# Fitting a Nanobody to a Mixed Helical Surface

The chemical problem here is a surface of two minds. The target is a YCII-related domain-containing protein from Acidobacteriaceae, and the site lies largely on its helices. Greasy side chains (Val24, Ala27, Val28, Trp29, Met36) sit among charged ones (Glu25, Lys31, Glu35, Asp82, Lys89, Arg95). A binder must cover the first group without stranding the second.

Every structure and every outcome below is computed from a modelled interface; none is measured.

Target sequence: MKHYAMIFYPTRTLTPEEIQQRKVEIAVWVKQVQEMGVSLDPRGFGQPTANLSARGGEIVSQENSGGPTFSNIVFFDSSSEDQAMHIAKTHPGLRYGVTLVMREWTSPLETPAAP

The binder is a nanobody, numbered sequentially along the chain shown.

Starting design: QVQLVESGGGLVQAGGSLRLSCAASGNIFRYSIVGWYRQTPGSQRELVATIWFKKNRGAGNTNYVDSVKGRFTISGDNAKNTVYLQMSSLKPEDTAVYYCNLITYDKEEGKVGGYWGQGTQVTVSS

Folding the sequences together gives this model.
Amino acid sequence: MKHYAMIFYPTRTLTPEEIQQRKVEIAVWVKQVQEMGVSLDPRGFGQPTANLSARGGEIVSQENSGGPTFSNIVFFDSSSEDQAMHIAKTHPGLRYGVTLVMREWTSPLETPAAP
Amino acid sequence: QVQLVESGGGLVQAGGSLRLSCAASGNIFRYSIVGWYRQTPGSQRELVATIWFKKNRGAGNTNYVDSVKGRFTISGDNAKNTVYLQMSSLKPEDTAVYYCNLITYDKEEGKVGGYWGQGTQVTVSS
């Protein structure tokens, strides 16, 4: 079982009609993913809380720093790379001006159990 | 309520071809996705191919798993309310029960429905 994150980067503003159409397409896509036996864990993001960096040995906080601008992340688990790729490739956002980046993730704080 | 009936399965030699059909009792060419799945005994159903239909269009956006790309083709016939899976260059590994799945959005209810057919056996002998 591998852990995936799909990260969504909007590249344009959608019309109200496009927003409504995307909602319908996403609802259908969500049901398809559920029929595959995969649970989706979507997370939306609000206003930035902080944008921090180091500059000349000091920590600075910047508004509108131009860091990664993504609209949401969807987490899911799958034991099949083909299934995970299919889930990503069929996401409706790809038809609505979204760049989708999918990454496998692991918890670096987890200690492997001895055999 | 939408009913799905698969047909076209059977016994075929390796390298042969079959065409599976999934006939629906209602309109499936509006905000719908049709998928073909297959299952062997003791395993979960696995997705094979999907076709996504937009409003008032018979042509759809298709996707395939890597193991069937170039060999299988999913298509729709709007006039017959039917989706096909054309299988070519069949291998013994393609032996399974094949299921049709429909997921469709009902605008009047604001709900998504999901439906399965009963399955059709495909057996590929070496």

In the starting model, the binder's Ile33 and Trp52 cover the target's Val28, Ile103 reaches across Val28, Lys31, Gln32 and Glu35, and Trp116 hydrogen-bonds to Glu35. Tyr31 and Tyr105 both rest on Val24. Each variant changes the incumbent, the best design so far, and replaces it only if predicted to bind better.

## Methionine in place of Ile33

Problem: Residue 33 lies in the binder's first CDR loop. The replacement swaps a branched greasy side chain for a longer, flexible one. True or false: with methionine in place of Ile33, the binder is no longer predicted to bind the target as well as the incumbent.

Solution: False; it is predicted to bind about equally well, and the incumbent stays. Ile33 and Met33 both lie against the target's Val28 and Gln32. Elsewhere, the binder's Asp66 gains a salt bridge with Lys89, while Thr50 loses its contact with His86. One greasy side chain probably stands in for the other here.

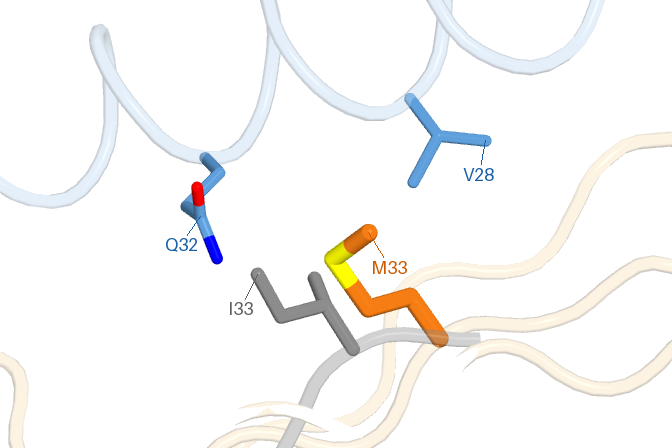
Close-up of methionine (orange) in place of Ile33 (gray), with the target's Val28 and Gln32 in blue. In every panel, a dashed line is a polar contact in that particular model; the text follows the consensus of the predictions, so the two can differ.

## Lysine in place of Asn101

Problem: Residue 101 is in the third CDR loop. The replacement turns a short polar side chain into a long, positively charged one. Is this variant expected to be a weaker binder of the target?

Solution: Yes, a much weaker binder, by prediction. Asn101 makes only slight contact with the target's Glu35, and the lysine model is too uncertain to supply a new set of contacts. Opposite charge alone might have favored lysine beside Glu35, so the added length may be what this spot tolerates poorly.

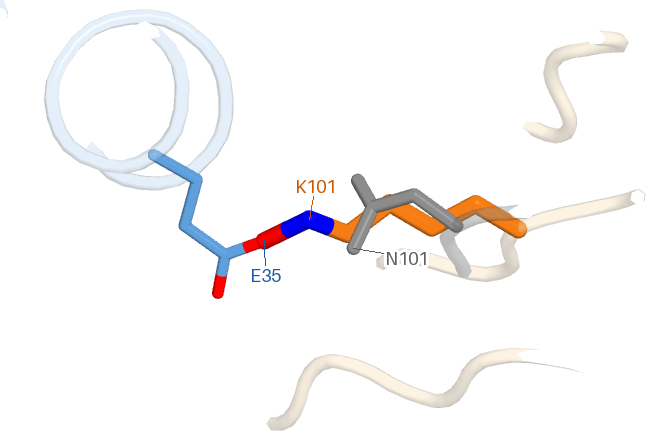
Close-up of lysine in place of Asn101, with the target's Glu35.

## Glutamate in place of Thr50

Problem: Residue 50 opens the second CDR loop. The replacement exchanges a small, neutral side chain for a larger, negatively charged one. Would glutamate in place of Thr50 be a predicted gain or loss for binding?

Solution: A loss, by prediction. Thr50 rests against the target's His86 in the incumbent, which is still the starting design. The variant yields no dependable placement for Glu50, so its contacts cannot be read. A plausible reason is that the longer side chain does not fit where threonine does.

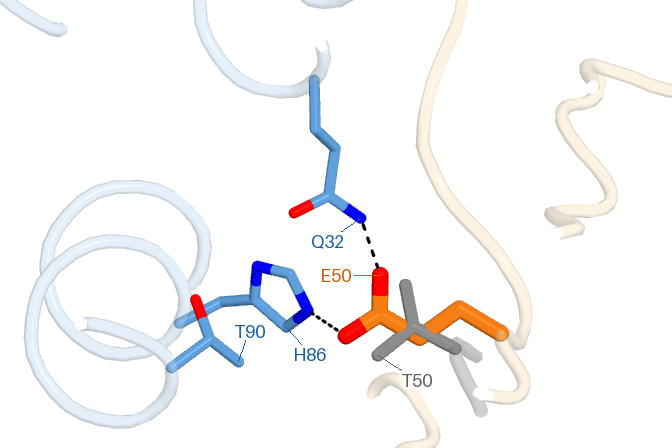
Close-up of glutamate in place of Thr50, with the target's Gln32, His86 and Thr90.

## Leucine in place of Ile33

Problem: Back at residue 33 in the first loop, leucine has the same atoms as isoleucine but branches at a different point. Compare this variant with the incumbent: which is predicted to bind the target more tightly?

Solution: The incumbent, by a large predicted margin. Ile33 covers Val28 and Gln32 on the target, whereas the position of Leu33 cannot be modelled with confidence. Size and greasiness barely change, so the contacts do not explain so large a drop.

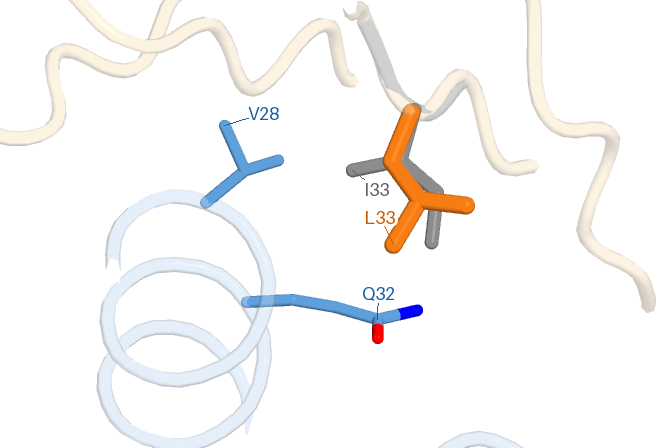
Close-up of leucine in place of Ile33, laid onto the earlier design's pose, with the target's Val28 and Gln32.

## Valine in place of Tyr31

Problem: Residue 31 is also in the first CDR loop. The replacement removes a large aromatic ring and its hydroxyl, leaving a small greasy side chain. Can this variant out-bind the incumbent in the prediction?

Solution: Yes, it is predicted to bind better, and it becomes the new incumbent. Tyr31 touches the target's Val24; Val31 keeps that contact and adds Glu25. Meanwhile the binder's Trp52 gains contacts with Trp29, Pro92 and Arg95. The smaller side chain may let the binder settle closer.

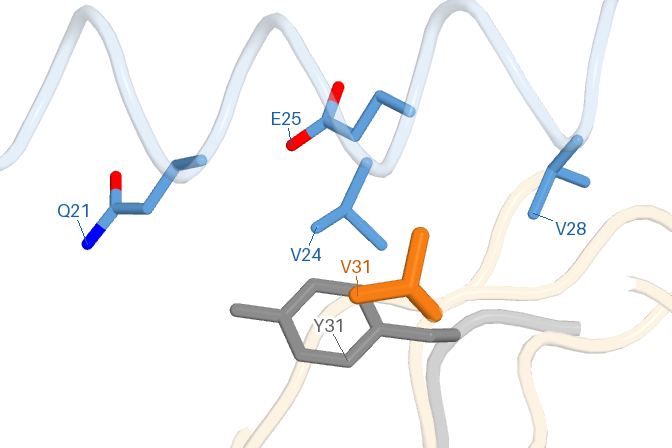
Close-up of valine in place of Tyr31, with the target's Gln21, Val24, Glu25 and Val28.

## Isoleucine in place of Gly114

Problem: Residue 114 sits near the end of the third CDR loop. Glycine has no side chain; the replacement adds a branched, greasy one. True or false: with isoleucine in place of Gly114, the binder is no longer predicted to bind as well as the incumbent.

Solution: True; it is predicted to bind far less well. Gly114 just grazes the target's Lys31, and no trustworthy arrangement emerges for Ile114. The likely trouble is bulk where the incumbent has none.

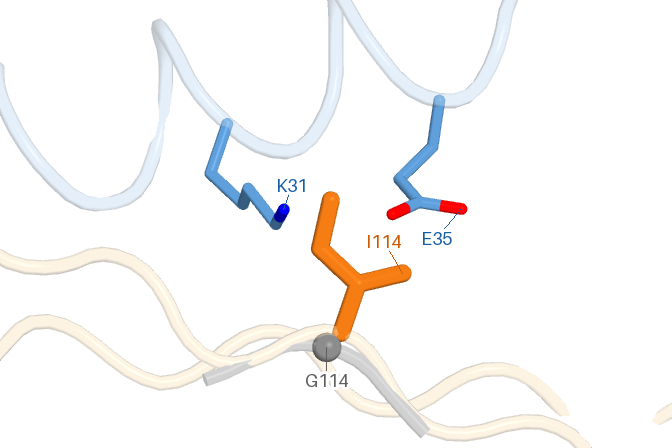
Close-up of isoleucine in place of Gly114, laid onto the earlier design's pose, with the target's Lys31 and Glu35.

## Leucine in place of Ile33 with tyrosine in place of Trp52

Problem: This variant makes two replacements: leucine returns at residue 33, and in the second loop tyrosine takes over from the larger aromatic Trp52. Is the pair expected to make a weaker binder?

Solution: Yes, a weaker binder, by prediction. Leu33 keeps the contacts of Ile33 with the target's Val28 and Gln32. Trp52 spans Glu25, Val28, Trp29, Pro92 and Arg95 and hydrogen-bonds to the backbone of Thr90; Tyr52 retains only Glu25. The smaller ring probably covers less surface, but leucine is present too, so the blame cannot be assigned to either replacement.

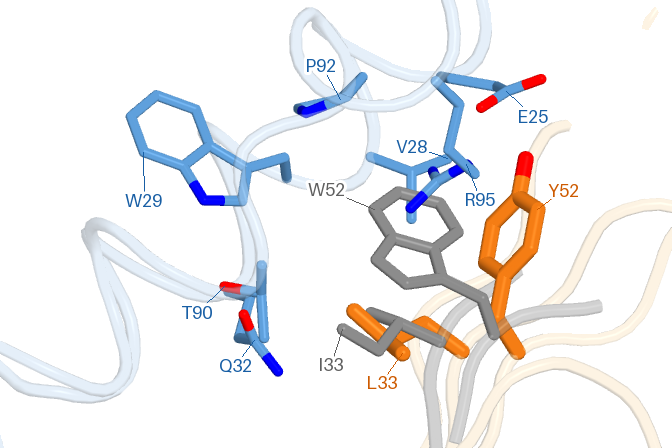
Close-up of leucine in place of Ile33 and tyrosine in place of Trp52, with the target's Glu25, Val28, Trp29, Gln32, Thr90, Pro92 and Arg95.

## Tyrosine in place of Thr50

Problem: At residue 50, in the second loop, this replacement puts a bulky aromatic ring where a small side chain sits. Would it be a predicted gain or loss for binding?

Solution: A loss, and a large one in the prediction. In the present incumbent, Thr50 lightly meets Gln32 and Thr90 of the target. The model cannot settle on a position for Tyr50. Glutamate also fares worse here, and both are larger than threonine, which suggests that room is short.

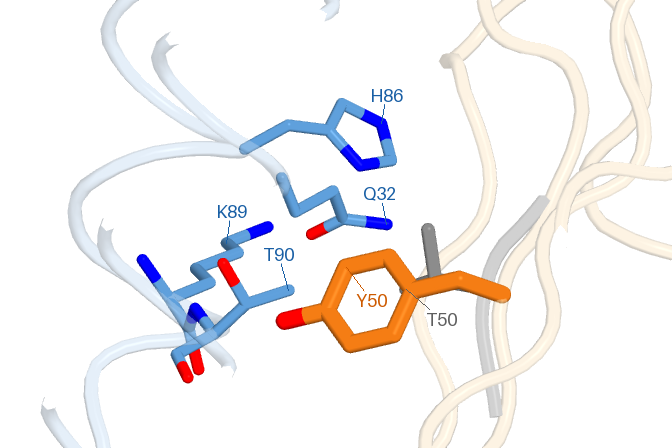
Close-up of tyrosine in place of Thr50, laid onto the earlier design's pose, with the target's Gln32, His86, Lys89 and Thr90.

## Glutamine in place of Gly114

Problem: Residue 114, near the end of the third loop, now receives a long, neutral, polar side chain. Compare the glutamine variant with the incumbent: which is predicted to bind more tightly?

Solution: The incumbent, by a wide predicted margin. Gly114 has only a passing contact with Lys31, and the contacts of Gln114 remain unresolved. Polar glutamine fares as badly as greasy isoleucine, so size looks like the likelier problem than polarity.

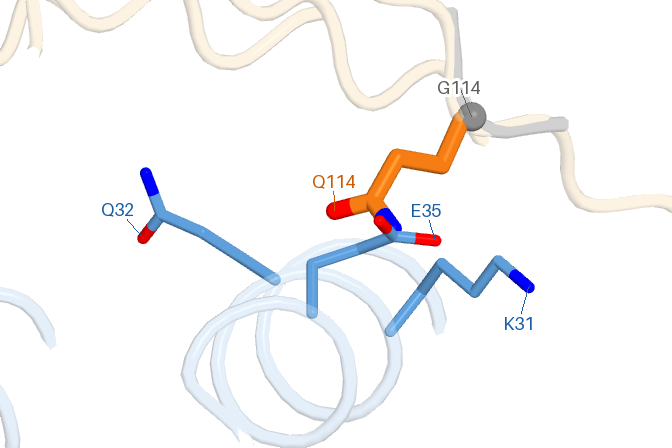
Close-up of glutamine in place of Gly114, laid onto the earlier design's pose, with the target's Lys31, Gln32 and Glu35.

## Phenylalanine in place of Val31 with methionine in place of Ile103

Problem: Two replacements come together. An aromatic ring returns to residue 31 in the first loop, and a flexible, greasy side chain enters residue 103 in the third. Can this variant out-bind the incumbent in the prediction?

Solution: No, it falls far short, by prediction. Val31 covers the target's Val24 and Glu25, while Ile103 covers Val28, Lys31, Gln32 and Glu35. Neither new side chain has a reliable modelled position. Phenylalanine may be too large for residue 31, but the pair does not show which replacement does the harm.

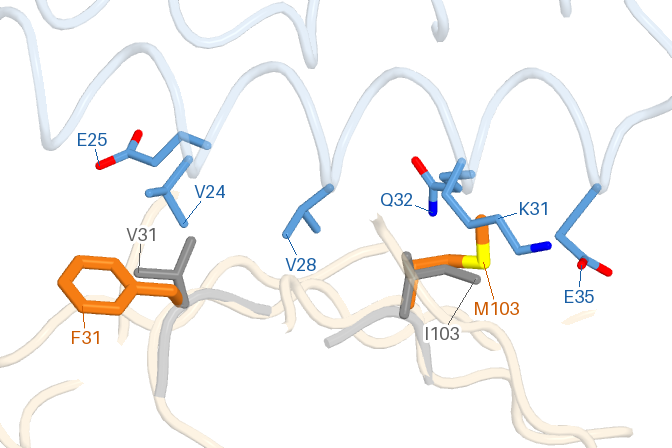
Close-up of phenylalanine in place of Val31 and methionine in place of Ile103, laid onto the earlier design's pose, with the target's Val24, Glu25, Val28, Lys31, Gln32 and Glu35.

## Methionine in place of Ile33 with serine in place of Gly114

Problem: Methionine is again placed at residue 33, this time alongside serine, a small polar side chain, at residue 114. True or false: with both replacements, the binder is no longer predicted to bind as well as the incumbent.

Solution: False; it is predicted to bind better, and it becomes the incumbent. Met33 keeps Gln32 but gives up Val28. Ser114 contacts the target's Lys31 and hydrogen-bonds to Glu35, where glycine has no side chain to offer. Serine's small, polar group may suit this spot. Methionine alone is roughly neutral in the starting design, which hints at serine, but serine is not tested alone.

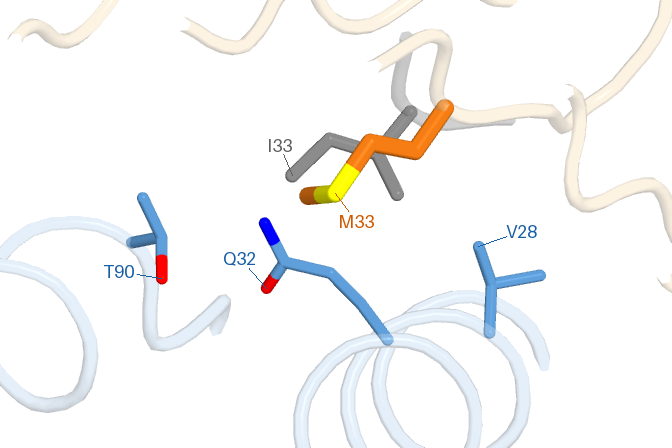
Close-up of methionine in place of Ile33, from the variant that also carries serine in place of Gly114, with the target's Val28, Gln32 and Thr90.

## Histidine in place of Ser114

Problem: Residue 114 now exchanges its small hydroxyl side chain for a larger ring that is still polar. Is this variant expected to be a weaker binder?

Solution: Yes, a much weaker one, by prediction. Ser114 touches Lys31 and hydrogen-bonds to Glu35 on the target; for His114 no contacts can be stated with confidence. Histidine can also form hydrogen bonds, so its extra size is the more likely obstacle.

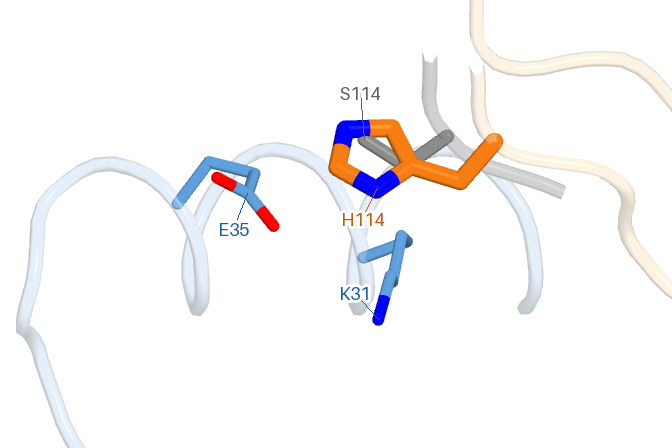
Close-up of histidine in place of Ser114, with the target's Lys31 and Glu35.

## Arginine in place of Tyr105 with leucine in place of Ser114

Problem: Both replacements fall in the third loop. A long, positively charged side chain takes over from the aromatic Tyr105, and a greasy one from Ser114. Would the pair be a predicted gain or loss for binding?

Solution: A large loss, by prediction. Tyr105 lies against the target's Val24, and Ser114 engages Lys31 and Glu35. The variant's model leaves both new side chains uncertain. Charged arginine is a poor chemical match for greasy Val24, and leucine cannot replace serine's hydrogen bond; either could contribute, and the pair does not separate them.

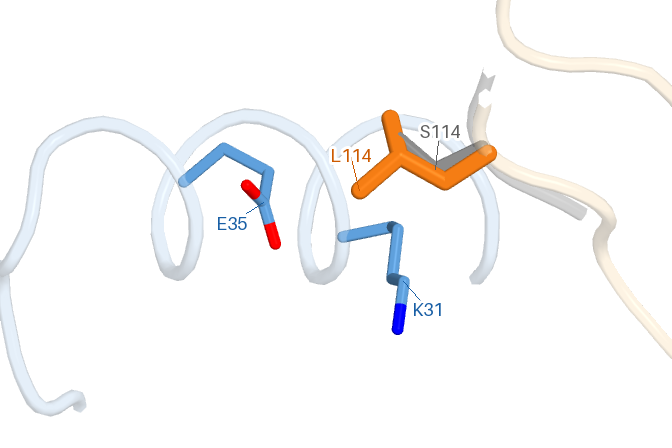
Close-up of leucine in place of Ser114, from the variant that also carries arginine in place of Tyr105, with the target's Lys31 and Glu35.

## Tyrosine in place of Ser114

Problem: This replacement at residue 114 keeps a hydroxyl but mounts it on a large aromatic ring. Compare the tyrosine variant with the incumbent: which is predicted to bind more tightly?

Solution: The incumbent, again by a large predicted margin. Ser114 meets Lys31 and hydrogen-bonds to the target's Glu35, whereas Tyr114 has no position that can be trusted. Keeping a hydroxyl is evidently not enough in the model; the ring's bulk is the probable difficulty.

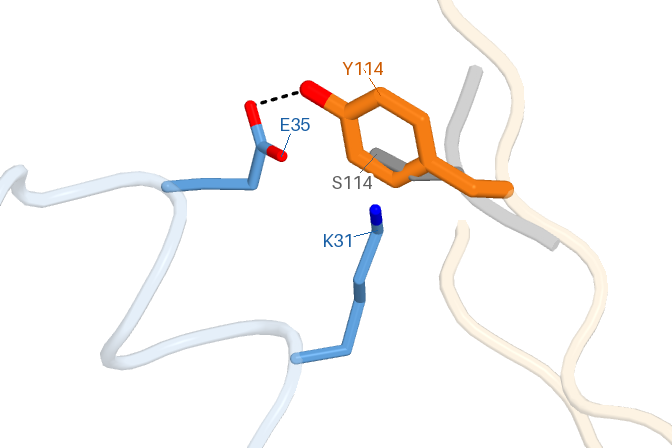
Close-up of tyrosine in place of Ser114, with the target's Lys31 and Glu35.

## Phenylalanine in place of Asn101

Problem: At residue 101, in the third loop, a greasy aromatic ring replaces a compact polar side chain. Can this variant out-bind the incumbent in the prediction?

Solution: No, it falls far short, by prediction. Asn101 has a marginal contact with the target's Glu35, and the model gives no clear account of what Phe101 does. Lysine also fails here in the predictions. The two share little except being larger than asparagine, so limited space is a reasonable inference.

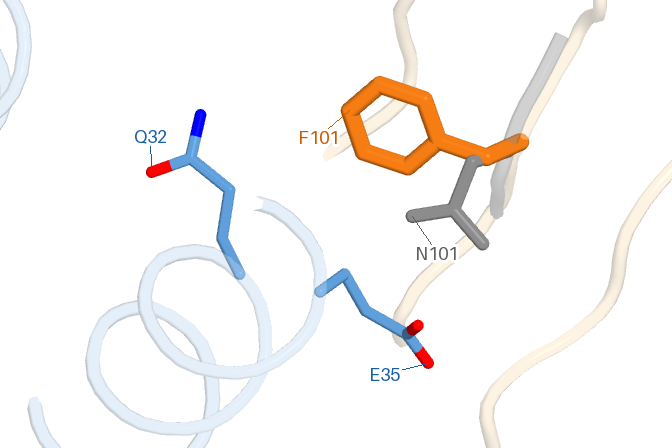
Close-up of phenylalanine in place of Asn101, laid onto the earlier design's pose, with the target's Gln32 and Glu35.

## Glutamate in place of Thr50 with proline in place of Ile103

Problem: Glutamate comes back at residue 50 in the second loop, now joined by proline, a rigid residue, at residue 103 in the third. True or false: with both replacements, the binder is no longer predicted to bind as well as the incumbent.

Solution: True; it is predicted to bind far less well. Thr50 hydrogen-bonds to the target's His86, and Ile103 covers Val28, Lys31 and Gln32. Neither replacement can be placed securely. Glutamate alone is already predicted to weaken the starting design, and proline's rigidity may add to the harm, but its share is unknown.

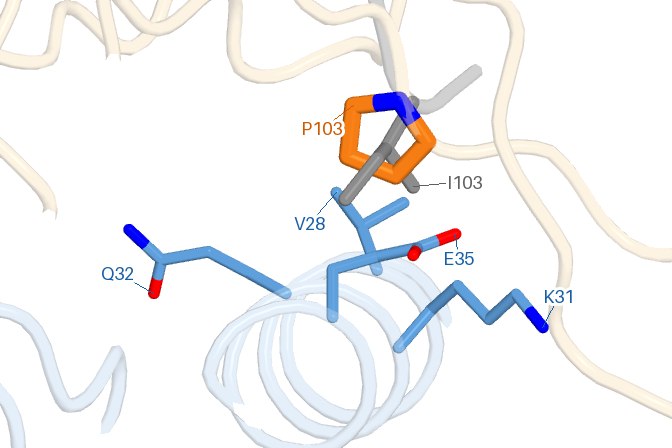
Close-up of proline in place of Ile103, from the variant that also carries glutamate in place of Thr50, laid onto the earlier design's pose, with the target's Val28, Lys31, Gln32 and Glu35.

## Alanine in place of Ile103

Problem: Residue 103 sits in the third loop. This replacement trims its branched, greasy side chain to a single methyl group. Is the variant expected to be a weaker binder?

Solution: Not weaker; stronger, by prediction, and it becomes the incumbent. Ala103 keeps only Lys31 of the contacts Ile103 makes with Val28, Lys31 and Gln32. In exchange, Met33 reaches the target's Trp29 and forms a hydrogen bond to Gln32 through its own backbone, while Tyr37's side chain hydrogen-bonds to the backbone of Gln32. Trimming residue 103 may let its neighbors come closer.

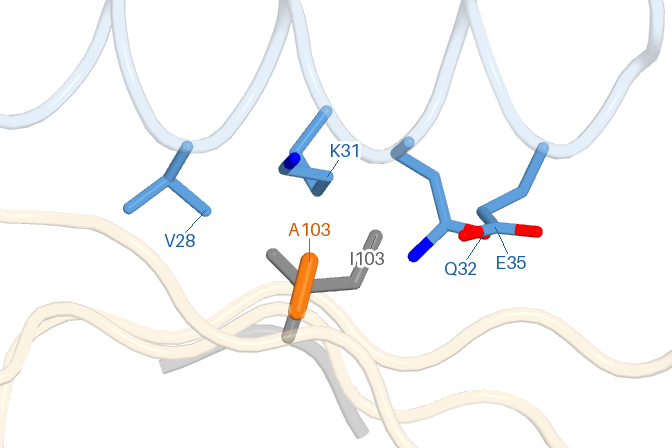
Close-up of alanine in place of Ile103, with the target's Val28, Lys31, Gln32 and Glu35.

## Glutamine in place of Trp52

Problem: In the second loop, a neutral polar side chain replaces the large aromatic Trp52. Would it be a predicted gain or loss for binding?

Solution: Neither one; the two are predicted to bind about equally well, and the incumbent stays. Trp52 covers Glu25, Val28, Trp29, Pro92 and Arg95. Gln52 gives these up, but contacts the target's Thr90 and hydrogen-bonds to its backbone. Lys54 also loses its salt bridge with Glu25. The new polar contact may offset much of the lost greasy coverage.

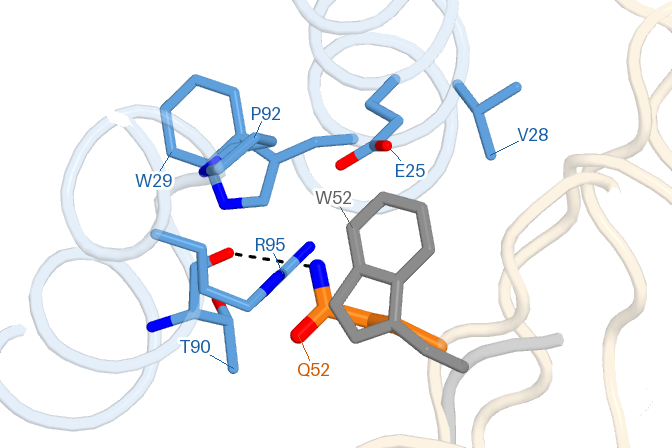
Close-up of glutamine in place of Trp52, with the target's Glu25, Val28, Trp29, Thr90, Pro92 and Arg95.

## The best design and what the target wants

The overall best carries valine in place of Tyr31, methionine in place of Ile33, alanine in place of Ile103 and serine in place of Gly114. It is predicted to bind far better than the starting design, though confidence in its modelled interface is only moderate.

Final design: QVQLVESGGGLVQAGGSLRLSCAASGNIFRVSMVGWYRQTPGSQRELVATIWFKKNRGAGNTNYVDSVKGRFTISGDNAKNTVYLQMSSLKPEDTAVYYCNLATYDKEEGKVGSYWGQGTQVTVSS

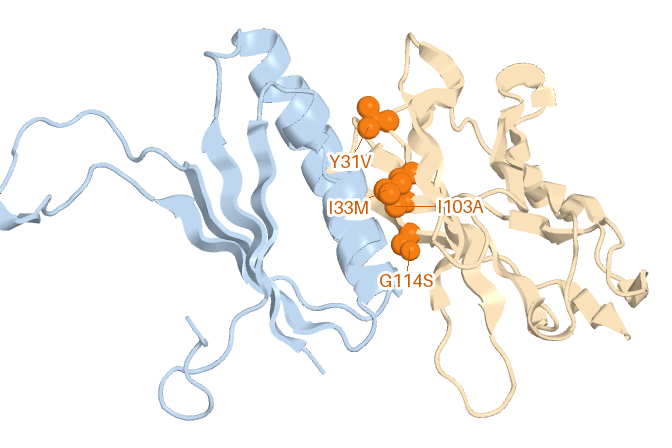
The whole final complex, with the target in pale blue, the binder in pale orange, and the side chains that differ from the start as orange spheres.

The predictions favor a binder that is greasy but compact in its first loop. Residue 31 suits a small greasy side chain against Val24 and Glu25; tyrosine does less well, and phenylalanine fails in a pair. Residue 33 accepts isoleucine or methionine, but leucine is a risk that the contacts do not explain.

In the second loop, residue 50 favors small threonine near His86, and larger glutamate and tyrosine are best avoided. Residue 52 is more forgiving: tryptophan covers a broad greasy patch, glutamine ties with it through polar contact at Thr90, and tyrosine is doubtful, having been tried only alongside leucine at residue 33.

The third loop mostly rewards restraint. Residue 114 favors serine, small enough to fit and polar enough to meet Glu35, although its benefit appears only together with methionine at residue 33. Every larger side chain tried there does much worse, leucine only in a pair. Residue 101 favors compact asparagine over lysine or phenylalanine. Residue 103 favors alanine beside Lys31; methionine and proline fail there, but only in pairs. Tyr105 is worth keeping against Val24, with the caution that arginine is tested only alongside another replacement.

Around these loops, the final model also relies on Tyr37 at Gln32, Leu47 at Met36 and His86, Lys54 in a salt bridge with Glu25, and Trp116 hydrogen-bonded to Glu35. None of these is varied here, so they are sensible to keep rather than proven essential. Overall, the predictions favor broad greasy contact where the helices are greasy, small polar groups near Glu35, and no added bulk where the fit is already close.